Biochemist: A tyrosine sits out in a loop at this mostly helical site. The target is a PilT domain protein, and the binder is a nanobody.

The target sequence is: MKILIDTNIILDVLLNRRPFVEKSARLFELAEKEKLEAFITSNSVTDIVYILRKAYRMEEIRNYLLIMFGFIKILNVAANDVVSALKMDVKDFEDAIIMQCAKQNGMDIIVSRNKKDFAGSPVKCLTVDEWYNEYCSNY

The starting nanobody is: QVQLVESGGGLVQAGDSLRLSCAASGRTFSSIYMGWFRQAPGKERERVASISSSGLSTDYADSVKGRFTISRDNAKRTLYLQMNTLKPEDTAVYYCAAFVLSGWRYWGQGTQVTVSS

Structure prediction before any mutation:
Amino acid sequence: MKILIDTNIILDVLLNRRPFVEKSARLFELAEKEKLEAFITSNSVTDIVYILRKAYRMEEIRNYLLIMFGFIKILNVAANDVVSALKMDVKDFEDAIIMQCAKQNGMDIIVSRNKKDFAGSPVKCLTVDEWYNEYCSNY
Amino acid sequence: QVQLVESGGGLVQAGDSLRLSCAASGRTFSSIYMGWFRQAPGKERERVASISSSGLSTDYADSVKGRFTISRDNAKRTLYLQMNTLKPEDTAVYYCAAFVLSGWRYWGQGTQVTVSS
């Protein structure tokens, strides 16, 4: 199963955001155990670093992200993905990039905190709770 | 591996203060957070407080805000919980724990805190 996650899934773990952190950490555990393949878009990493600098020193951010990227894969965002996302009738440009990359890279689902932003997505979108209830009860 | 050993529990009167310590050994530097949990008889284990590896970010359960303070001394590899204005409801076994990217994976054996009225 190939899962594309938004920035909030990573931030929930790294910033201990309740009530999301425990199920998001379970996703990380399953990716680390190779029970699923977890992905994030490369442009999301810059947003994550920007937000994490408010809570961590850069040395800590480097350490945590390098460990995490040992089991969460980074998808390229190509020039064509940016142009295609700009042509989409989607209000949030970051969400348009996620949808485009999920389609182009054959993702099975998108996991996000906000399903409304992904209405009309060509790839099924679930919340962390929905993903956990549908797929994790059997692990 | 990480080993965690709590100390400082005991029997106190309501209104008293108590300071818990947790000595950490092994690869604690890989932990994002450390925290204190507690479990009262017949109840589920609950999070009391957590602190980031730098000490710059803390979080508390609502029931202890303003009374408890989590802190750490990275040079001594020690986590602390200062518990002020203790209430009988704070009676529990207190656990030190370490959060890695995949969750709260390392736990101490616990230290008993009993608060009499």

How are mutations judged?

Structural biologist: Each step is compared with the incumbent, the best design so far. Structures and outcomes alike come from computation, not measurement. Numbering runs sequentially along each chain, without an antibody scheme.

Biochemist: Does S50->T, in CDR2, leave binding intact?

Structural biologist: No, it impairs predicted binding. S50 hydrogen-bonds to target N16. Threonine keeps the hydroxyl, but the variant has no reliable bound structure, so crowding by the added methyl is only a guess.

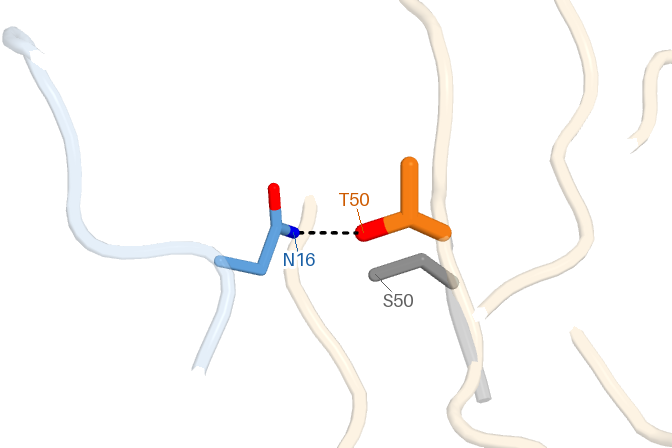
S50->T beside target N16, with the old side chain gray, the new one orange and the target blue. Throughout, dashed lines are the polar contacts of just the one model drawn; the text follows the consensus of the predictions, so the two can differ.

Biochemist: Does D59->S/S102->D do anything to binding at all?

Structural biologist: Yes, it is predicted to weaken it. D59 in CDR2 forms a salt bridge with target R18, and S102 in CDR3 rests against target E29. The variant cannot be placed confidently. Removing the bridge or setting an acid beside a glutamate could each be responsible.

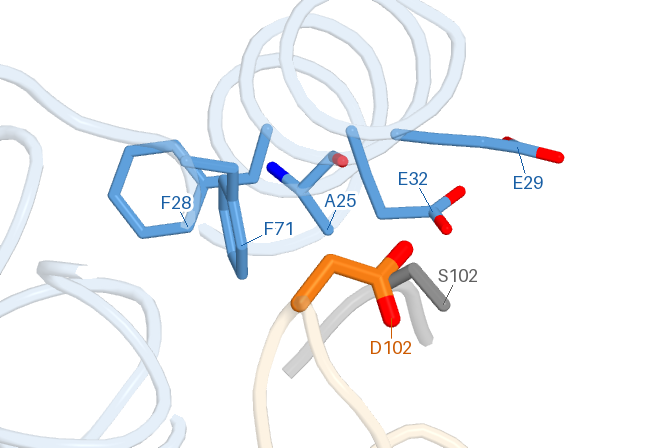
S102->D with target F28, E29 and E32.

Biochemist: Does Y33->W/S52->N improve complementarity at the interface?

Structural biologist: Yes, modelled binding improves greatly, making this the incumbent. In CDR1, Y33 hydrogen-bonds to target Y56 and the backbone of L14, L15 and N16. W33 keeps the bonds to Y56 and L14 and lies against L15 and N16. In CDR2, S52 only grazes target Y56, whereas N52 packs against it and bonds to the backbone of A55.

Elsewhere, binder S54 gains a bond to that same backbone, I32 reaches target Y56 and L101 reaches target F28, while S50 loses its bond to target N16. Neither mutation can be credited alone.

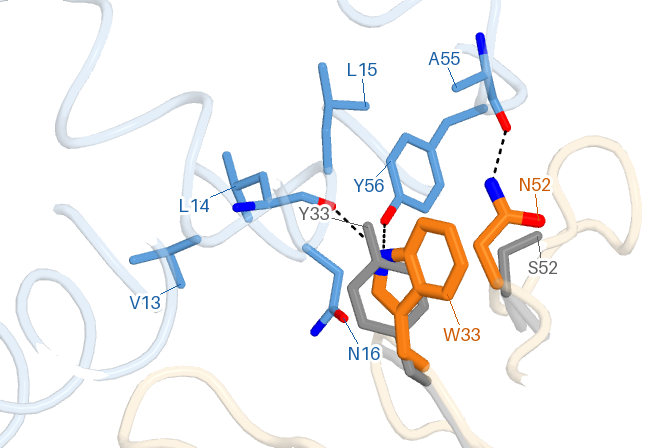
Y33->W/S52->N with target L14, L15, N16, A55 and Y56.

Biochemist: What is the expected affinity change for S53->G?

Structural biologist: A large predicted decrease. S53 in CDR2 hydrogen-bonds to target E60 and Y64. Glycine makes no lasting contact, and the backbone of binder S54 lets go of E60 too. The hydroxyl probably both grips the helix and positions its own loop.

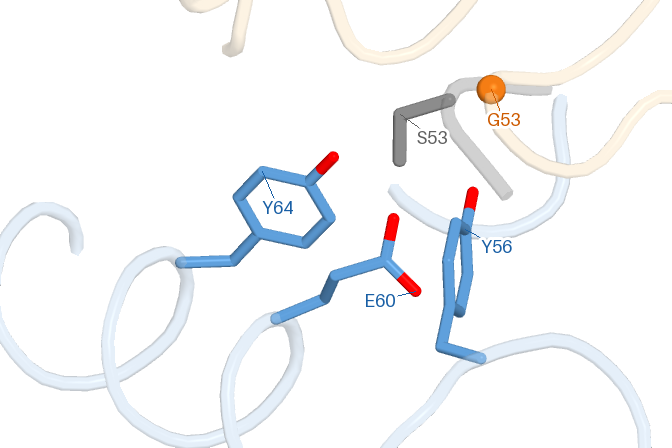
S53->G with target Y56, E60 and Y64.

Biochemist: Is binding worse or better with N52->M?

Structural biologist: Far worse, by prediction, and no trustworthy pose emerges. Methionine lacks the amide with which asparagine can bond to the backbone of target A55, and it may be too long to fit beside Y56.

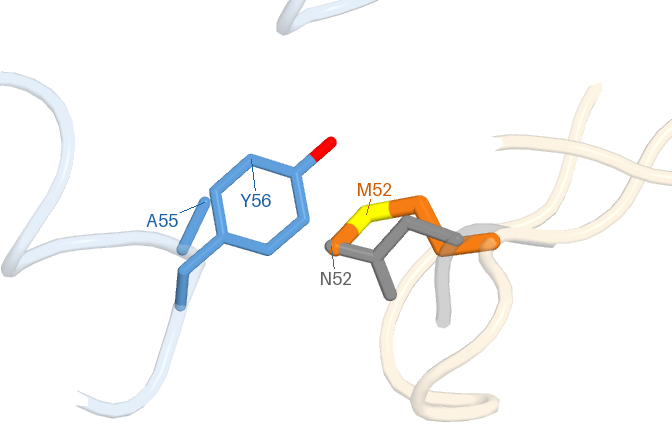
N52->M with target A55 and Y56.

Biochemist: What does S31->K/S54->T do to the strength of the complex?

Structural biologist: It weakens the modelled complex sharply. In CDR1, K31 gains a backbone hydrogen bond to target Y64, which S31 only brushes. But T54 loses serine's bonds to target A55 and E60, and binder L101 leaves target F28. A branched residue may fit poorly in this part of CDR2, though the step does not isolate it.

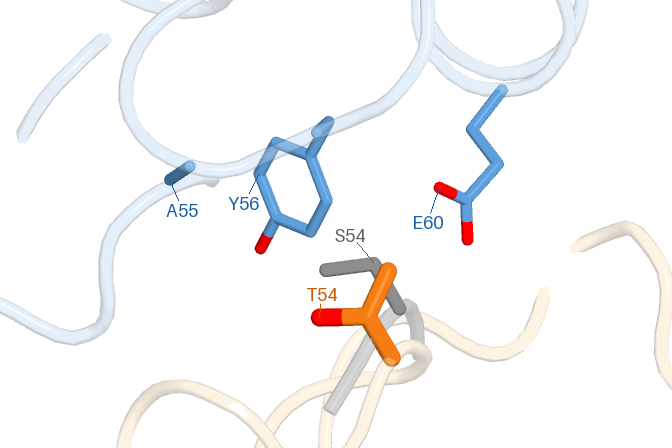
S54->T with target A55, Y56 and E60.

Biochemist: Does S31->I leave binding intact?

Structural biologist: Yes, and predicted binding improves, so I31 is carried forward. A glancing contact with target Y64 becomes a backbone hydrogen bond. Nearby, binder F29 gains a backbone bond to target N63 and settles against I67. Isoleucine may act by shifting CDR1, since its own side chain shows no new packing.

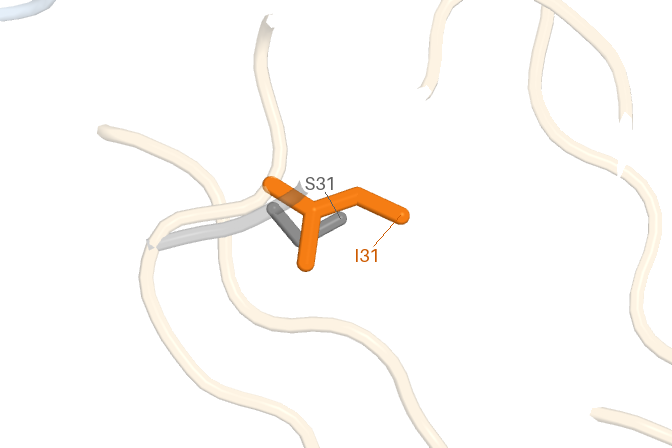
S31->I, with no target residue close enough to be drawn.

Biochemist: Does F99->L/L101->S have any effect on binding?

Structural biologist: Yes, it strengthens computed binding and becomes the incumbent. Both positions lie in CDR3. F99 touches target V13 and V21, while L99 touches N16 and V21. L101 covers target L14, F28, I67, M68 and F71, of which S101 keeps only M68. Binder I32 also loses target Y56.

Giving up so much hydrophobic contact hardly explains a gain. However, binder W104 now packs against target N16 and hydrogen-bonds to it, so the loop as a whole may sit better.

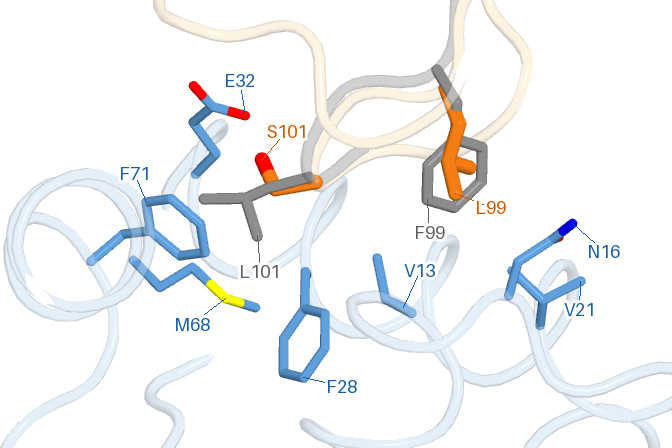
F99->L/L101->S with target V13, N16, V21, F28, M68 and F71.

Biochemist: Does L56->Y/G103->E improve the fit to the target?

Structural biologist: No, predicted binding worsens greatly. Binder L56 in CDR2 leans on target A55, and G103 in CDR3 skims target E22 and A25. The variant has no dependable pose. The bulkier ring, repulsion from E22 or the loss of glycine's flexibility could all contribute.

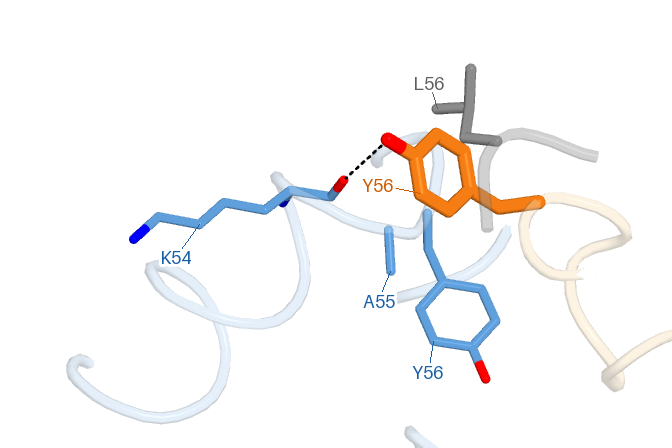
Binder L56->Y with target K54, A55 and Y56.

Biochemist: What affinity change is expected for N52->S/S101->F?

Structural biologist: A decrease is expected. F101 extends from target M68 to L14, F28, Y64, I67 and F71. Binder L56 gains contact with target Y56, and W104 gains a backbone bond to target E22. S52 still bonds to target A55 but stops packing against Y56, and binder F29 loses target N63 and I67. The losses apparently outweigh the gains.

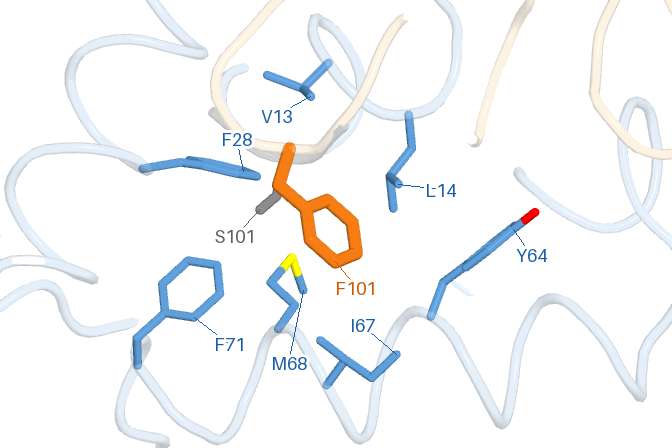
S101->F with target L14, F28, Y64, I67, M68 and F71.

Biochemist: Is binding worse or better with S57->R/S102->G?

Structural biologist: Neither; the prediction is about the same, so the incumbent stays. In CDR2, R57 rests on target A55, which serine scarcely reaches. G102 gives up serine's packing against target E29 and only grazes it and A25. The effects may be small, or they may cancel.

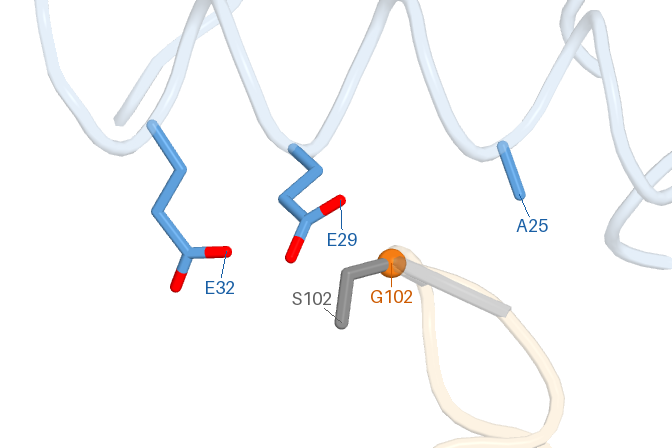
S102->G with target A25, E29 and E32.

Biochemist: How does I32->S/V100->I affect the strength of the complex?

Structural biologist: It is predicted to weaken it severely. I32 in CDR1 contacts target L14 and Y64, while S32 keeps only Y64. CDR3 position 100 hardly meets target V13 with either side chain. Binder S54 also loses its bond to target E60, and W104 comes away from target N16. Lost hydrophobic bulk at 32 is a plausible cause, but I100 could also disturb CDR3.

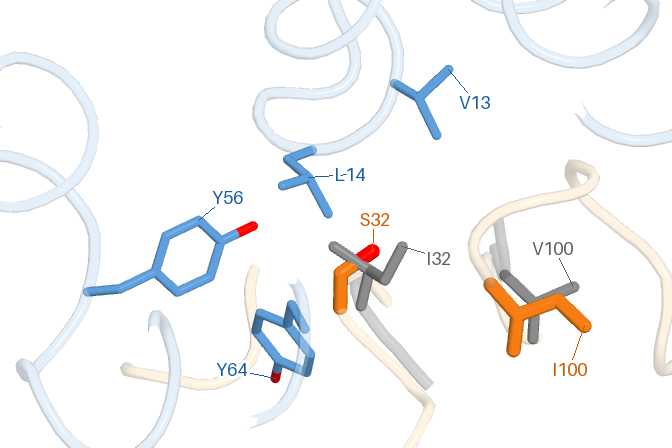
I32->S/V100->I with target V13, L14, Y56 and Y64.

Biochemist: Does W33->M leave binding intact?

Structural biologist: No, it badly impairs modelled binding. Methionine still touches target N16 but loses the packing against L15 and the hydrogen bonds to L14 and Y56. Binder L99 also slips off target V21. This position seems to need a broad ring with a polar group, which both tyrosine and tryptophan offer.

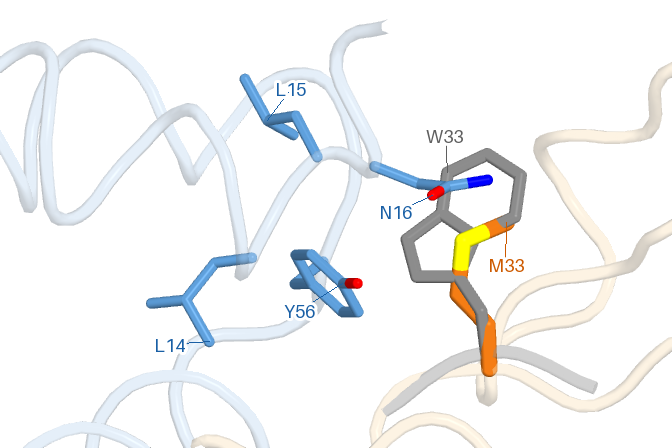
W33->M with target L14, L15, N16 and Y56.

Biochemist: Does I32->L/S101->F do anything to binding at all?

Structural biologist: Not really; it is predicted to be neutral and is not kept. L32 retains target L14 and Y64, adding V13 and a backbone bond to Y56. F101 again spreads over the hydrophobic patch around target M68. The contacts do not explain why this extra packing earns nothing.

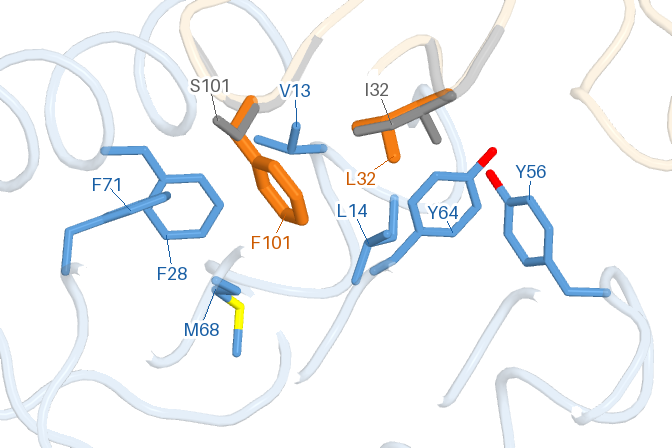
I32->L/S101->F with target V13, L14, F28, Y56, Y64 and M68.

Biochemist: Does S50->L/S54->D improve complementarity?

Structural biologist: No, computed binding is much worse. Position 50 only brushes target N16, before and after. S54 bonds to target A55 and E60 and lies against Y56, whereas D54 gives that up and puts a negative charge near E60. The salt bridge from binder D59 to target R18 also disappears. Repulsion is a likely contributor, though leucine's bulk may matter too.

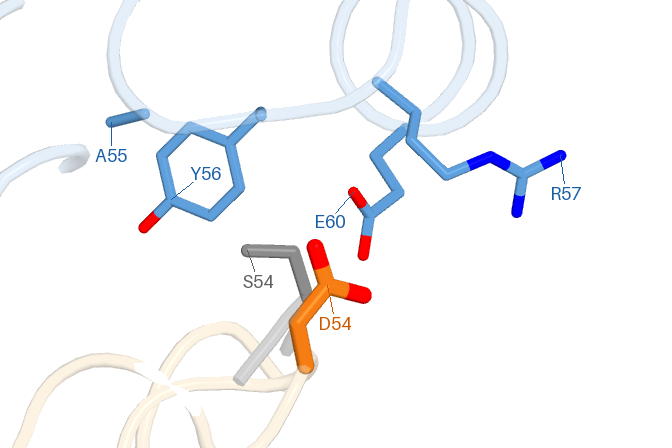
S54->D with target A55, Y56, R57 and E60.

Biochemist: What is the expected affinity change for F29->L/N52->G?

Structural biologist: A predicted decrease. In CDR1, L29 keeps the backbone bond to target N63 but no longer reaches I67. G52 loses asparagine's hold on target A55 and Y56, and binder L56 parts from A55. Either smaller residue could account for it.

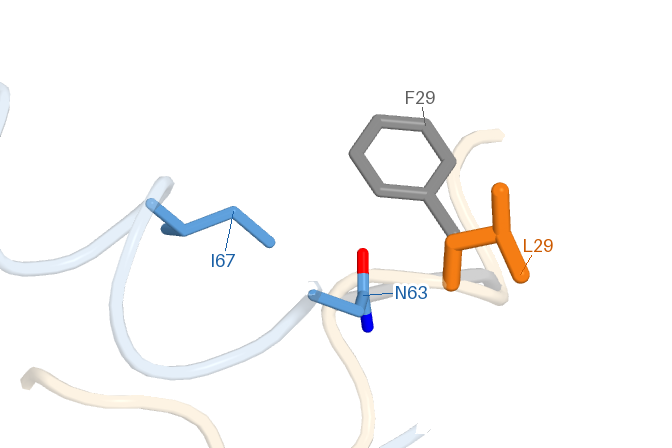
F29->L with target N63 and I67.

Biochemist: Is binding worse or better with S53->I?

Structural biologist: Worse, in the prediction. Isoleucine trades serine's hydrogen bonds to target E60 and Y64 for packing against Y56 and Y64, and binder S54 loses its backbone bond to E60. That packing may be why it costs less than glycine.

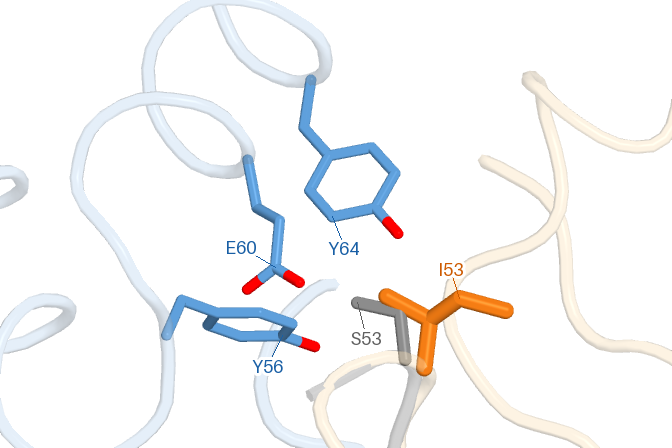
S53->I with target Y56, E60 and Y64.

Biochemist: Which design is best overall?

Structural biologist: The one carrying S31->I/Y33->W/S52->N/F99->L/L101->S, which has a confidently modelled interface and is predicted to bind far better than the start.

Its sequence is: QVQLVESGGGLVQAGDSLRLSCAASGRTFSIIWMGWFRQAPGKERERVASINSSGLSTDYADSVKGRFTISRDNAKRTLYLQMNTLKPEDTAVYYCAALVSSGWRYWGQGTQVTVSS

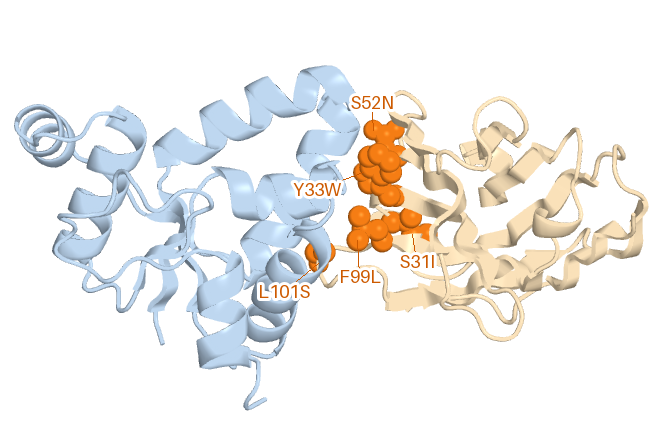
The whole final complex, with the target pale blue, the binder pale orange and side chains that differ from the start as orange spheres.

Biochemist: What does this target want from a binder?

Structural biologist: The predictions favor a hydrogen-bonding aromatic at binder position 33, reaching target L14 to N16 and the loop tyrosine, Y56. They also favor compact, neutral polar residues in CDR2, namely N52, S53 and S54, facing target A55, Y56, E60 and Y64.

In CDR1 they prefer isoleucine at 31 and, judging only from paired mutations, phenylalanine at 29 and an aliphatic residue at 32. In CDR3 they favor L99 with S101, alongside W104 on target N16. The best model also retains salt bridges from binder D59 to target R18 and from binder R105 to target E29.

They disfavor methionine at 33 or 52, losing the hydroxyl at 53 and, less certainly, placing acids near target E22, E29 or E60. Covering the patch around target M68 with phenylalanine brings no predicted gain in either pairing, so well-placed hydrogen bonds appear to matter more here than added hydrophobic contact.